# A Helical Minibinder for a LysR-Family Regulator

The target is a LysR-family transcriptional regulator from Cyanophyceae, and the binder is an 85-residue miniprotein. All structures and binding effects described here are computed predictions, not experimental measurements.

Target sequence: MEFKHLQTFQAVATEGSFLKAAEKLKYAQSTITLHIQKLEKELGVQLFSRQNRRTELTVAGRTLQSHAEHLLYRAEQLQQTMTGLVTGEAGQLRIGSVEPVASVHLPTVLVEFCRQYPKVRLTLEVGVTRTISRRVASGKLDLAICSPPAANLGLDFHMLFQDPISLLLPKSHMLTTSQNIAITDLSEERLILTEEHCPYRDVLEKALLSHNINPYSGVESMSSGALKQMVCHGLGIGILPTAAINPLPNKTVERHLSDLDLYLSIGLAINPDIVVPGSALASLATAIKNHFNIA

Starting binder: MIDEEDEEELEERLEELDEEFDIRAHRELGKIIKKFIEERREDDGGGDPDPDDPEFTEEELDELTELLVKKFFKLFKEFLEELER

Here is the predicted structure of the unmutated complex.
Amino acid sequence: MEFKHLQTFQAVATEGSFLKAAEKLKYAQSTITLHIQKLEKELGVQLFSRQNRRTELTVAGRTLQSHAEHLLYRAEQLQQTMTGLVTGEAGQLRIGSVEPVASVHLPTVLVEFCRQYPKVRLTLEVGVTRTISRRVASGKLDLAICSPPAANLGLDFHMLFQDPISLLLPKSHMLTTSQNIAITDLSEERLILTEEHCPYRDVLEKALLSHNINPYSGVESMSSGALKQMVCHGLGIGILPTAAINPLPNKTVERHLSDLDLYLSIGLAINPDIVVPGSALASLATAIKNHFNIA
Amino acid sequence: MIDEEDEEELEERLEELDEEFDIRAHRELGKIIKKFIEERREDDGGGDPDPDDPEFTEEELDELTELLVKKFFKLFKEFLEELER
């Protein structure tokens, strides 16, 4: 099985024609046909159909096209990384992050990284831990900043920080007269919560229920901006990640529970086997870890 | 005859198998890359690489590429056999 057979397949799939692929690769058309036949024999399936005098991909052919593009891309990136120990001048890095980490914590380290590596194309995808961690495991993202991923994904998880949870109160609220607010002080208050199944909400709800406080009477917001405005207008006490508090809304104050430490663990999820020493990926991972460990 | 419900179930299974293949393939190719790098560093006496010298020749990178392609096609053939079920 040879790399050139895969390249021939990709050319035929892209051009939609054996003749055009032959012209592009500067092979005889008989060579193109031979490469495809060898590939189909090795795999035990047809990759192209000749129905209606057109060259069309079969289901197996479309599947191979998708995965072949990934392999060809990975081989190119590897070659660039390994031919020069000082590589990282060009290439692509694809990272994922949860909020509020992407908006609050990452920009500083990413700006510095991009200044040091101006030719690297860096993309940031925002999503929930389950989604972005699976994309790291499949090679569609190079790393993610998230809560701990599922163990069966085989990713390394490097703790970066604990993301604390804050209370946001109207300035007029009676509880603002104290810097010490216990979780039981919330028992009679309207709480404005994030949406159901958010990990930050799950942390809070567990704590409330363990103290016989029912969060049901609260209001739900999928947006930290909307939540902050509801608090600003006096609807109730908002509960959100500390990093999402700023900018502090008018006529509001931030507080923390005095009797409980509520937080979500945030770290770097990465596939350890694809991190080549000296690569731009290795440098980015190091820069992220250093950013959160300097304090 | 295949109806719309059976086509939807087949597409869902294909998507699940696609993701499982991507995760497995990415892991296995990574192991080959890691092993290839380690073997070349042992041949150099295990010393720290000189950042001013190329660590690998073009021929060594071609060898690695052929190893990756060979492993990829082995995994892909197994994946196609799973799809036939």
């Amino acid at each position: 099985m040879e790399f050139k057979h895969l390249q021939t397949f990709q050319a035929v799939a892209t051009e939609g024609s054996f003749l055009k692929a032959a012209e592009k690769l500067k092979y005889a058309q008989s060579t193109i046909t031979l490469h495809i036949q060898k590939l189909e024999k090795e795999l035990g399936v047809q990759l192209f159909s000749r129905q209606n005098r057109r060259t069309e991909l079969t289901v197996a052919g479309r599947t191979l096209q998708s995965h072949a593009e990934h392999l060809l891309y990975r081989a190119e990136q590897l070659q660039q990384t390994m031919t020069g120990l000082v590589t990282g001048e060009a290439g692509q890095l694809r990272i994922g992050s949860v909020e509020p980490v992407a908006s609050v914590h990452l920009p500083t380290v990413l700006v510095e990284f991009c200044r040091q590596y101006p030719k690297v194309r860096l993309t940031l995808e925002v999503g929930v831990t389950r989604t972005i961690s699976r994309r790291v495991a499949s090679g569609k993202l190079d790393l993610a900043i998230c809560s701990p991923p599922a163990a069966n994904l085989g990713l390394d998880f490097h703790m970066l920080f604990q993301d604390p949870i804050s209370l946001l109160l109207p300035k007029s609220h009676m509880l603002t007269t104290s810097q010490n607010i216990a979780i039981t002080d919330l028992s009679e208050e309207r709480l404005i919560l994030t949406e159901e199944h958010c990990p930050y909400r799950d942390v809070l709800e567990k704590a409330l229920l363990s103290h016989n406080i029912n969060p049901y009477s609260g209001v739900e917001s999928m947006s930290s901006g909307a939540l902050k405005q509801m608090v600003c207008h006096g609807l109730g006490i908002g509960i959100l990640p500390t990093a999402a508090i700023n900018p502090l809304p008018n006529k509001t104050v931030e507080r923390h529970l005095s009797d409980l430490d509520l937080y979500l663990s945030i770290g770097l999820a990465i596939n350890p086997d694809i991190v080549v020493p000296g690569s731009a990926l290795a440098s980015l991972a190091t820069a992220i870890k250093n950013h959160f460990n300097i304090a | 005859m295949i109806d719309e419900e059976d086509e939807e179930e087949l597409e869902e299974r294909l998507e699940e198998l696609d993701e499982e293949f991507d995760i497995r393939a990415h892991r296995e190719l990574g192991k080959i890359i890691k092993k290839f790098i380690e073997e070349r560093r042992e041949d150099d006496g295990g010393g720290d690489p000189d950042p001013d010298d190329p660590e690998f020749t073009e021929e060594e990178l071609d060898e690695l590429t052929e190893l990756l392609v060979k492993k990829f096609f082995k995994l892909f053939k197994e994946f196609l056999e799973e799809l036939e079920r």

The binder lays two helices against the target. The second makes a largely hydrophobic contact, with Phe72, Phe73 and Phe76 covering a surface that includes the target's Leu6, Leu39, Leu43, Leu64 and Leu71. The first is more polar: its Glu19, Asp22 and Lys34 form salt bridges with the target's Arg134, Lys140 and Asp273, respectively. In the connecting loop, Phe56 rests against the target's Met82.

Each design below is made from, and compared with, the best one so far, called the parent sequence.

## 1. Position 72

Tyrosine in place of Phe72 gives a predicted loss. The phenylalanine nestles among the target's Leu64, His67, Ala68 and Leu71, whereas tyrosine keeps only Leu71, and the binder's Phe76 picks up His67. The added hydroxyl probably fits poorly in this close, mostly nonpolar site. Phe72 stays.

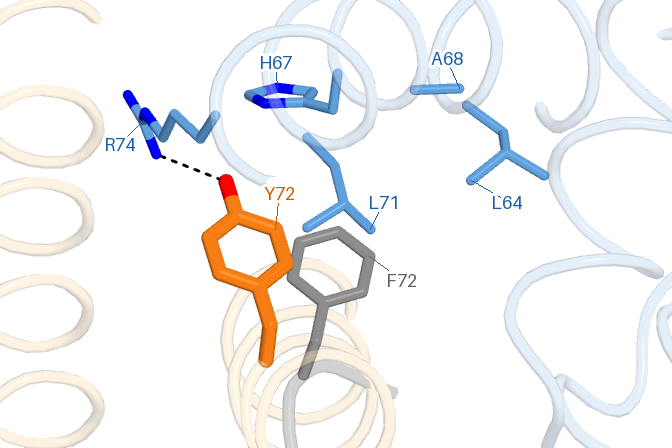
Tyrosine in place of Phe72 near the target's Leu64, His67, Ala68 and Leu71, with the old side chain gray, the new one orange and target residues blue. Here and below, any dashes link polar atoms that lie close in one sampled model; the text follows the consensus of the predictions, so the two can differ.

## 2. Positions 19, 31 and 66

With alanine in place of Glu19, tyrosine in place of Lys31 and lysine in place of Glu66, predicted affinity is much lower. No reliable bound arrangement emerges. In the parent sequence, Lys31 and Glu66 only graze the target, while Glu19 pairs with its Arg134. Removing that salt bridge is a plausible cause, but the swaps cannot be judged separately, and all are dropped.

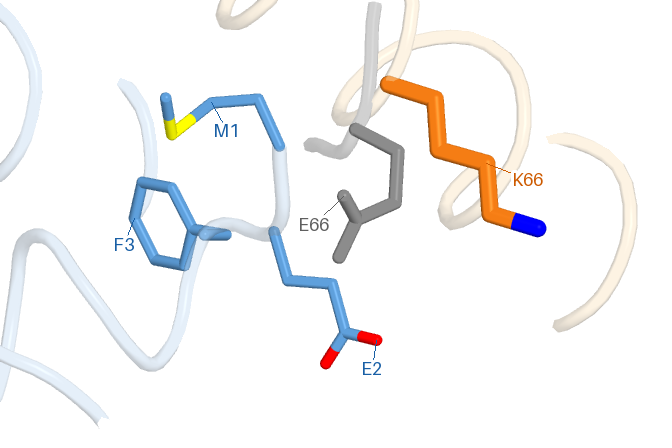
Lysine in place of Glu66 beside the target's Met1, Glu2 and Phe3.

## 3. Position 26

Predicted binding is improved by glutamate in place of His26. The histidine lies against the target's Ser138, Gly139 and Ile274. Glutamate keeps the first two, touches Ala137, and adds a hydrogen bond to the target's His70 and a salt bridge to its Arg74. A carboxylate seems to complement these polar and basic neighbors better than the imidazole does. Meanwhile, the binder's Phe56 trades the target's Met82 for Val276. This design becomes the parent sequence.

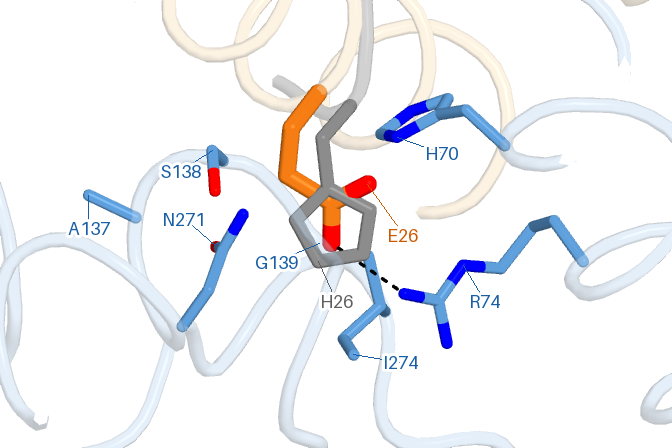
Glutamate in place of His26, with the target's His70, Arg74, Ala137, Ser138 and Gly139.

## 4. Positions 26 and 80

Leucine in place of Glu26, together with isoleucine in place of Leu80, brings a large predicted loss. Leu26 touches the target's Ile274 but cannot make the polar bonds to His70 and Arg74. Ile80 meets the target's Ala60 instead of Val45 and Thr63. Given the previous design, losing the carboxylate is a likely contributor, though the swap at 80 may also matter. Neither is kept.

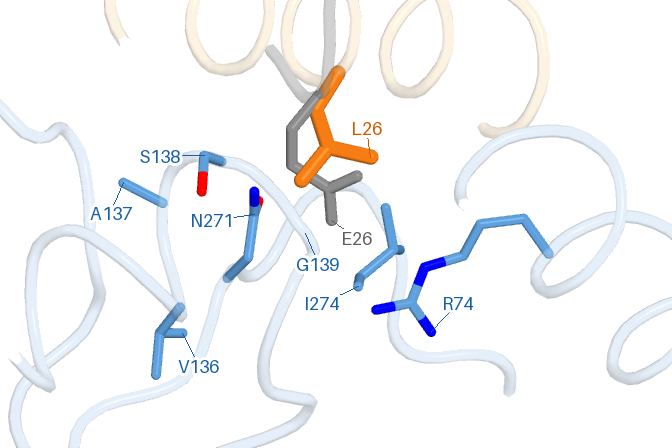
Leucine in place of Glu26, with the target's Arg74, Ala137, Ser138 and Ile274.

## 5. Positions 21 and 69

Tyrosine in place of Phe21 and isoleucine in place of Val69 leave predicted binding essentially unchanged. Either aromatic ring leans on the target's His67, and either branched side chain meets its Phe3. A new salt bridge between the binder's Lys77 and the target's Glu42 brings no evident net benefit. These conservative swaps appear tolerated together, but the parent sequence stands.

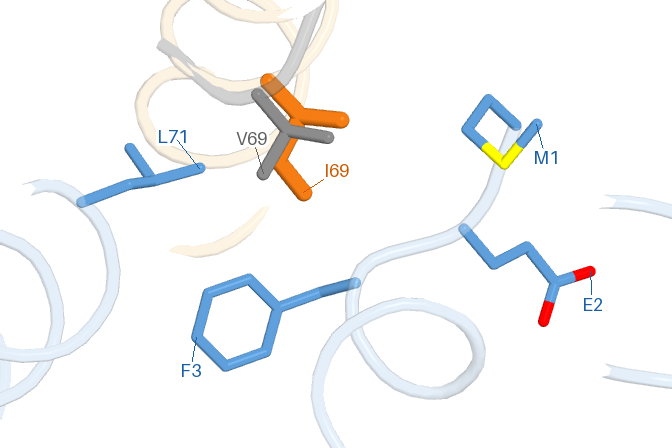
Isoleucine in place of Val69 near the target's Met1, Glu2, Phe3 and Leu71.

## 6. Positions 54 and 66

Predicted affinity is about the same with leucine in place of Pro54 and glutamine in place of Glu66. In the loop, proline only brushes the target's Leu85, while leucine reaches its Pro277. Gln66 stays as loosely associated with the target's first three residues as glutamate is, so the negative charge seems dispensable here. Neither swap is carried forward.

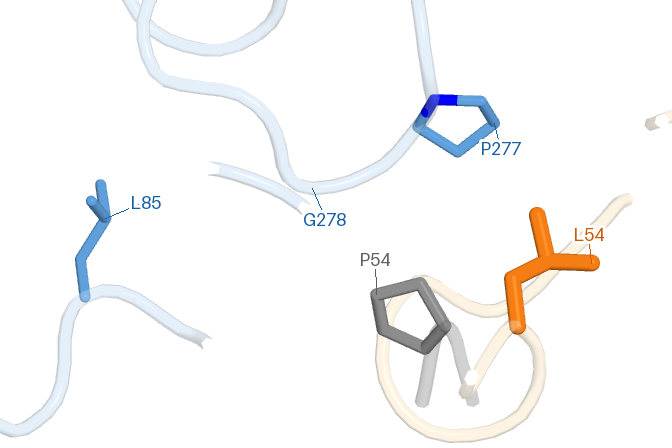
Leucine in place of Pro54 near the target's Leu85, Pro277 and Gly278.

## 7. Position 34

Arginine in place of Lys34 makes no appreciable difference to predicted binding. Both long, positively charged side chains lie against the target's Asp273 and form a salt bridge with it, so the guanidinium group apparently adds little. Lysine is retained.

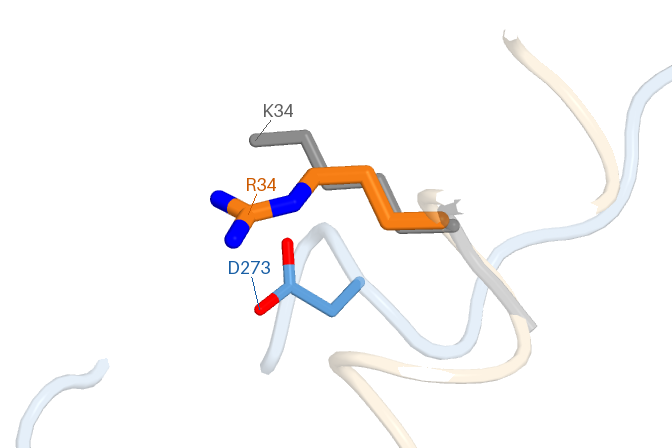
Arginine in place of Lys34 beside the target's Asp273.

## 8. Positions 26, 79 and 80

This design has proline in place of Glu26 and tryptophan in place of both Phe79 and Leu80, and predicted binding is sharply reduced. Its placement on the target is too uncertain to read contacts from. Proline removes the carboxylate that engages the target's His70 and Arg74, and it tends to disrupt helices. The tryptophans may also crowd the target's surface around Val45, Thr63 and His67. All three swaps are discarded.

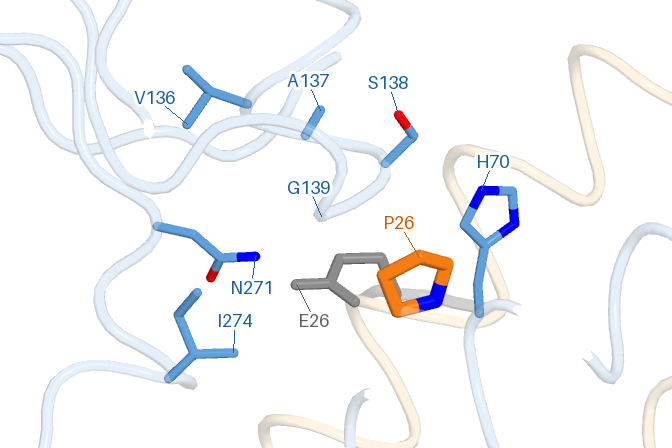
Proline in place of Glu26, with the target's His70, Ala137, Ser138 and Gly139.

## 9. Positions 23 and 72

A large predicted loss follows from tyrosine in place of Ile23 and valine in place of Phe72. Again the binder has no dependable position on the target. Valine is probably too short to fill the site between the target's Leu64 and Leu71, while tyrosine may be too bulky where Ile23 meets the target's Ala137 and Ser138. Either could be responsible, and both are set aside.

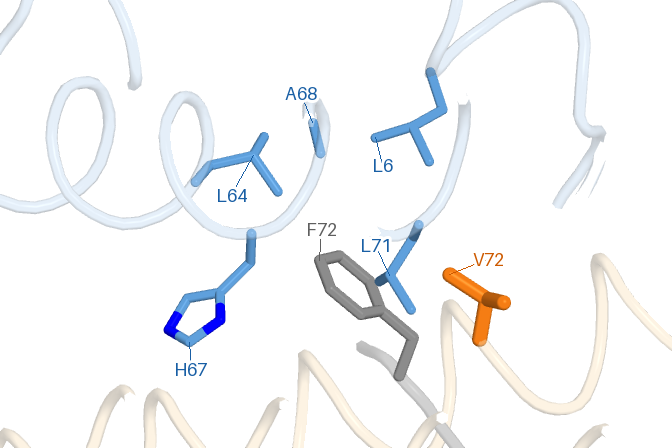
Valine in place of Phe72, with the target's Leu6, Leu64, His67, Ala68 and Leu71.

## 10. Positions 21, 56 and 68

With valine in place of Phe21, tyrosine in place of Phe56 and glutamate in place of Leu68, predicted affinity is far lower. No trustworthy complex is obtained, so the explanations rest on the parent sequence. Valine removes the ring next to the target's His67, tyrosine adds a hydroxyl near its Val276, and glutamate puts a charge close to its Leu71 and Leu78. That last change looks chemically costly, but its share is unknown. None is adopted.

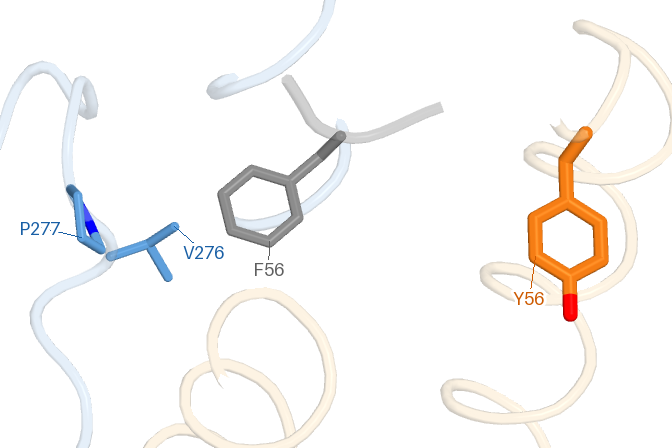
Tyrosine in place of Phe56, overlaid on the parent sequence's pose, near the target's Val276 and Pro277.

## 11. Positions 65 and 68

Phenylalanine in place of Thr65 and methionine in place of Leu68 produce a predicted gain. Threonine touches only the target's Phe3, whereas the ring also reaches Ala75 and Leu78. Flexible Met68 settles against the target's Leu71 and Leu78, which leucine scarcely reaches. The binder's Leu29 and Ile33 join the same patch, although a few contacts elsewhere lapse. Fuller coverage of this nonpolar surface probably explains the result, and both swaps enter the parent sequence.

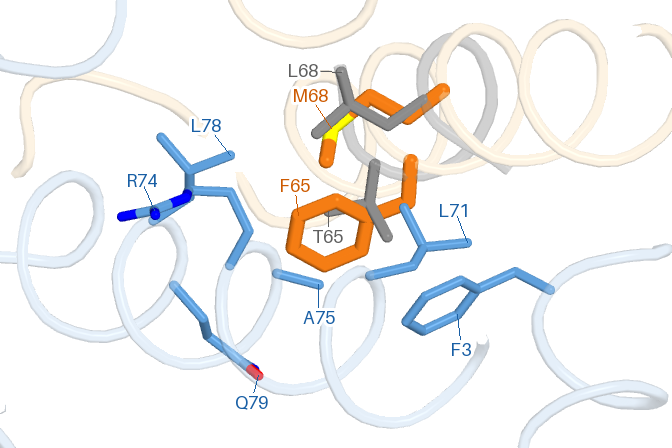
Phenylalanine in place of Thr65 and methionine in place of Leu68, with the target's Phe3, Leu71, Ala75 and Leu78.

## 12. Position 34

On the updated parent sequence, arginine in place of Lys34 again leaves predicted binding effectively unchanged. The salt bridge to the target's Asp273 persists, and a new contact between the binder's Val69 and the target's Leu6 has no clear effect. Lys34 remains.

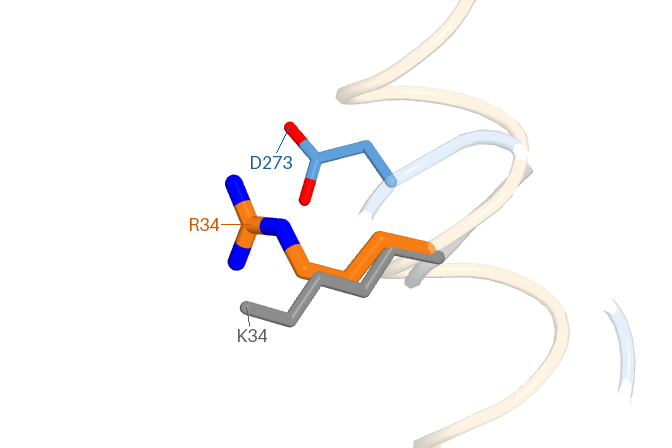
Arginine in place of Lys34, shown with the target's Asp273.

## 13. Positions 18, 25 and 54

Predicted affinity is higher with histidine in place of Asp18, leucine in place of Ala25 and valine in place of Pro54. His18 preserves the hydrogen bond to the target's His67. Leu25 lies against the target's His70, which alanine hardly reaches, and the binder's Asp22 gains a hydrogen bond to that same histidine. Val54 gives up a contact with the target's Thr83 and only skims Leu85. A closer fit around His70 is a reasonable explanation, but no single swap can be credited. All three are carried forward.

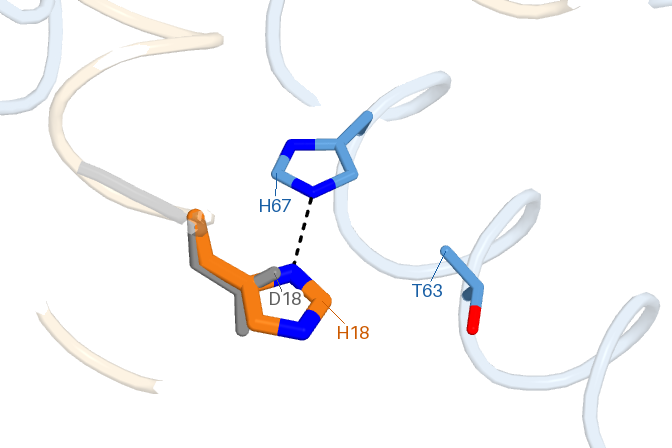
Histidine in place of Asp18 near the target's Thr63 and His67.

## 14. Positions 18, 22 and 69

Serine in place of His18, threonine in place of Asp22 and methionine in place of Val69 cause a large predicted loss. Ser18 no longer hydrogen-bonds to the target's His67. Thr22 still touches the target's Ser138 but lacks aspartate's hydrogen bonds to His67 and His70 and its salt bridge to Lys140. Met69 adds a contact with the target's Leu6, which presumably cannot offset the dismantled polar network. The parent sequence is kept.

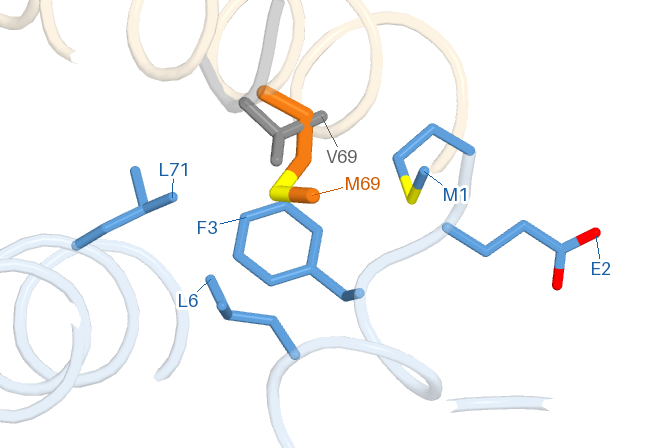
Methionine in place of Val69, with the target's Met1, Glu2, Phe3, Leu6 and Leu71.

## The resulting binder

Design 13 is the best overall, with a confidently modelled interface and much higher predicted affinity than the start. It carries the swaps to His18, Leu25, Glu26, Val54, Phe65 and Met68.

Final binder: MIDEEDEEELEERLEELHEEFDIRLERELGKIIKKFIEERREDDGGGDPDPDDVEFTEEELDELFELMVKKFFKLFKEFLEELER

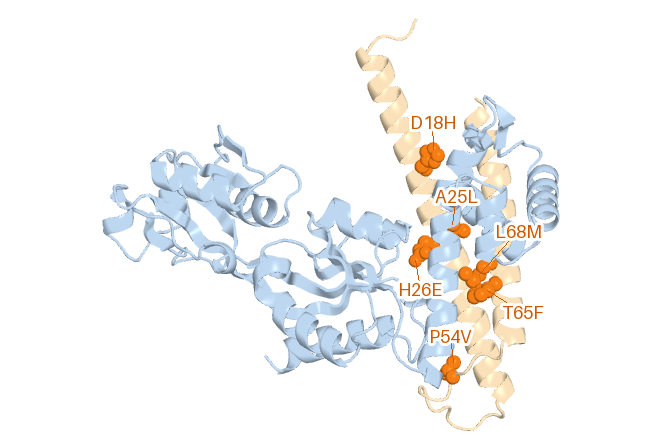
The final complex, with the target pale blue, the binder pale orange and side chains that differ from the start as orange spheres.

## What the predictions favor

The predictions favor a well-filled hydrophobic face along the binder's second helix. Phe72, Phe73 and Phe76 cover the target's leucine-rich surface, and the pair Phe65 and Met68 extends coverage over its Ala75 and Leu78.

On the first helix, they favor polar complementarity. Glu26, the one swap with an isolated predicted gain, engages the target's His70 and Arg74. Asp22 links the target's His67, His70 and Lys140, while Glu19 pairs with its Arg134. The modelled interface also has a hydrogen-bonding side chain at binder position 18, an aromatic ring at 21 and leucine at 25. At 34, lysine and arginine serve about equally.

The clearest thing to avoid is tyrosine at binder position 72. Evidence from combined swaps also argues against removing the acids at 19, 22 or 26, shrinking the rings at 21 or 72, putting a charge at 68, or introducing a mid-helix proline along with bulky tryptophans at 79 and 80.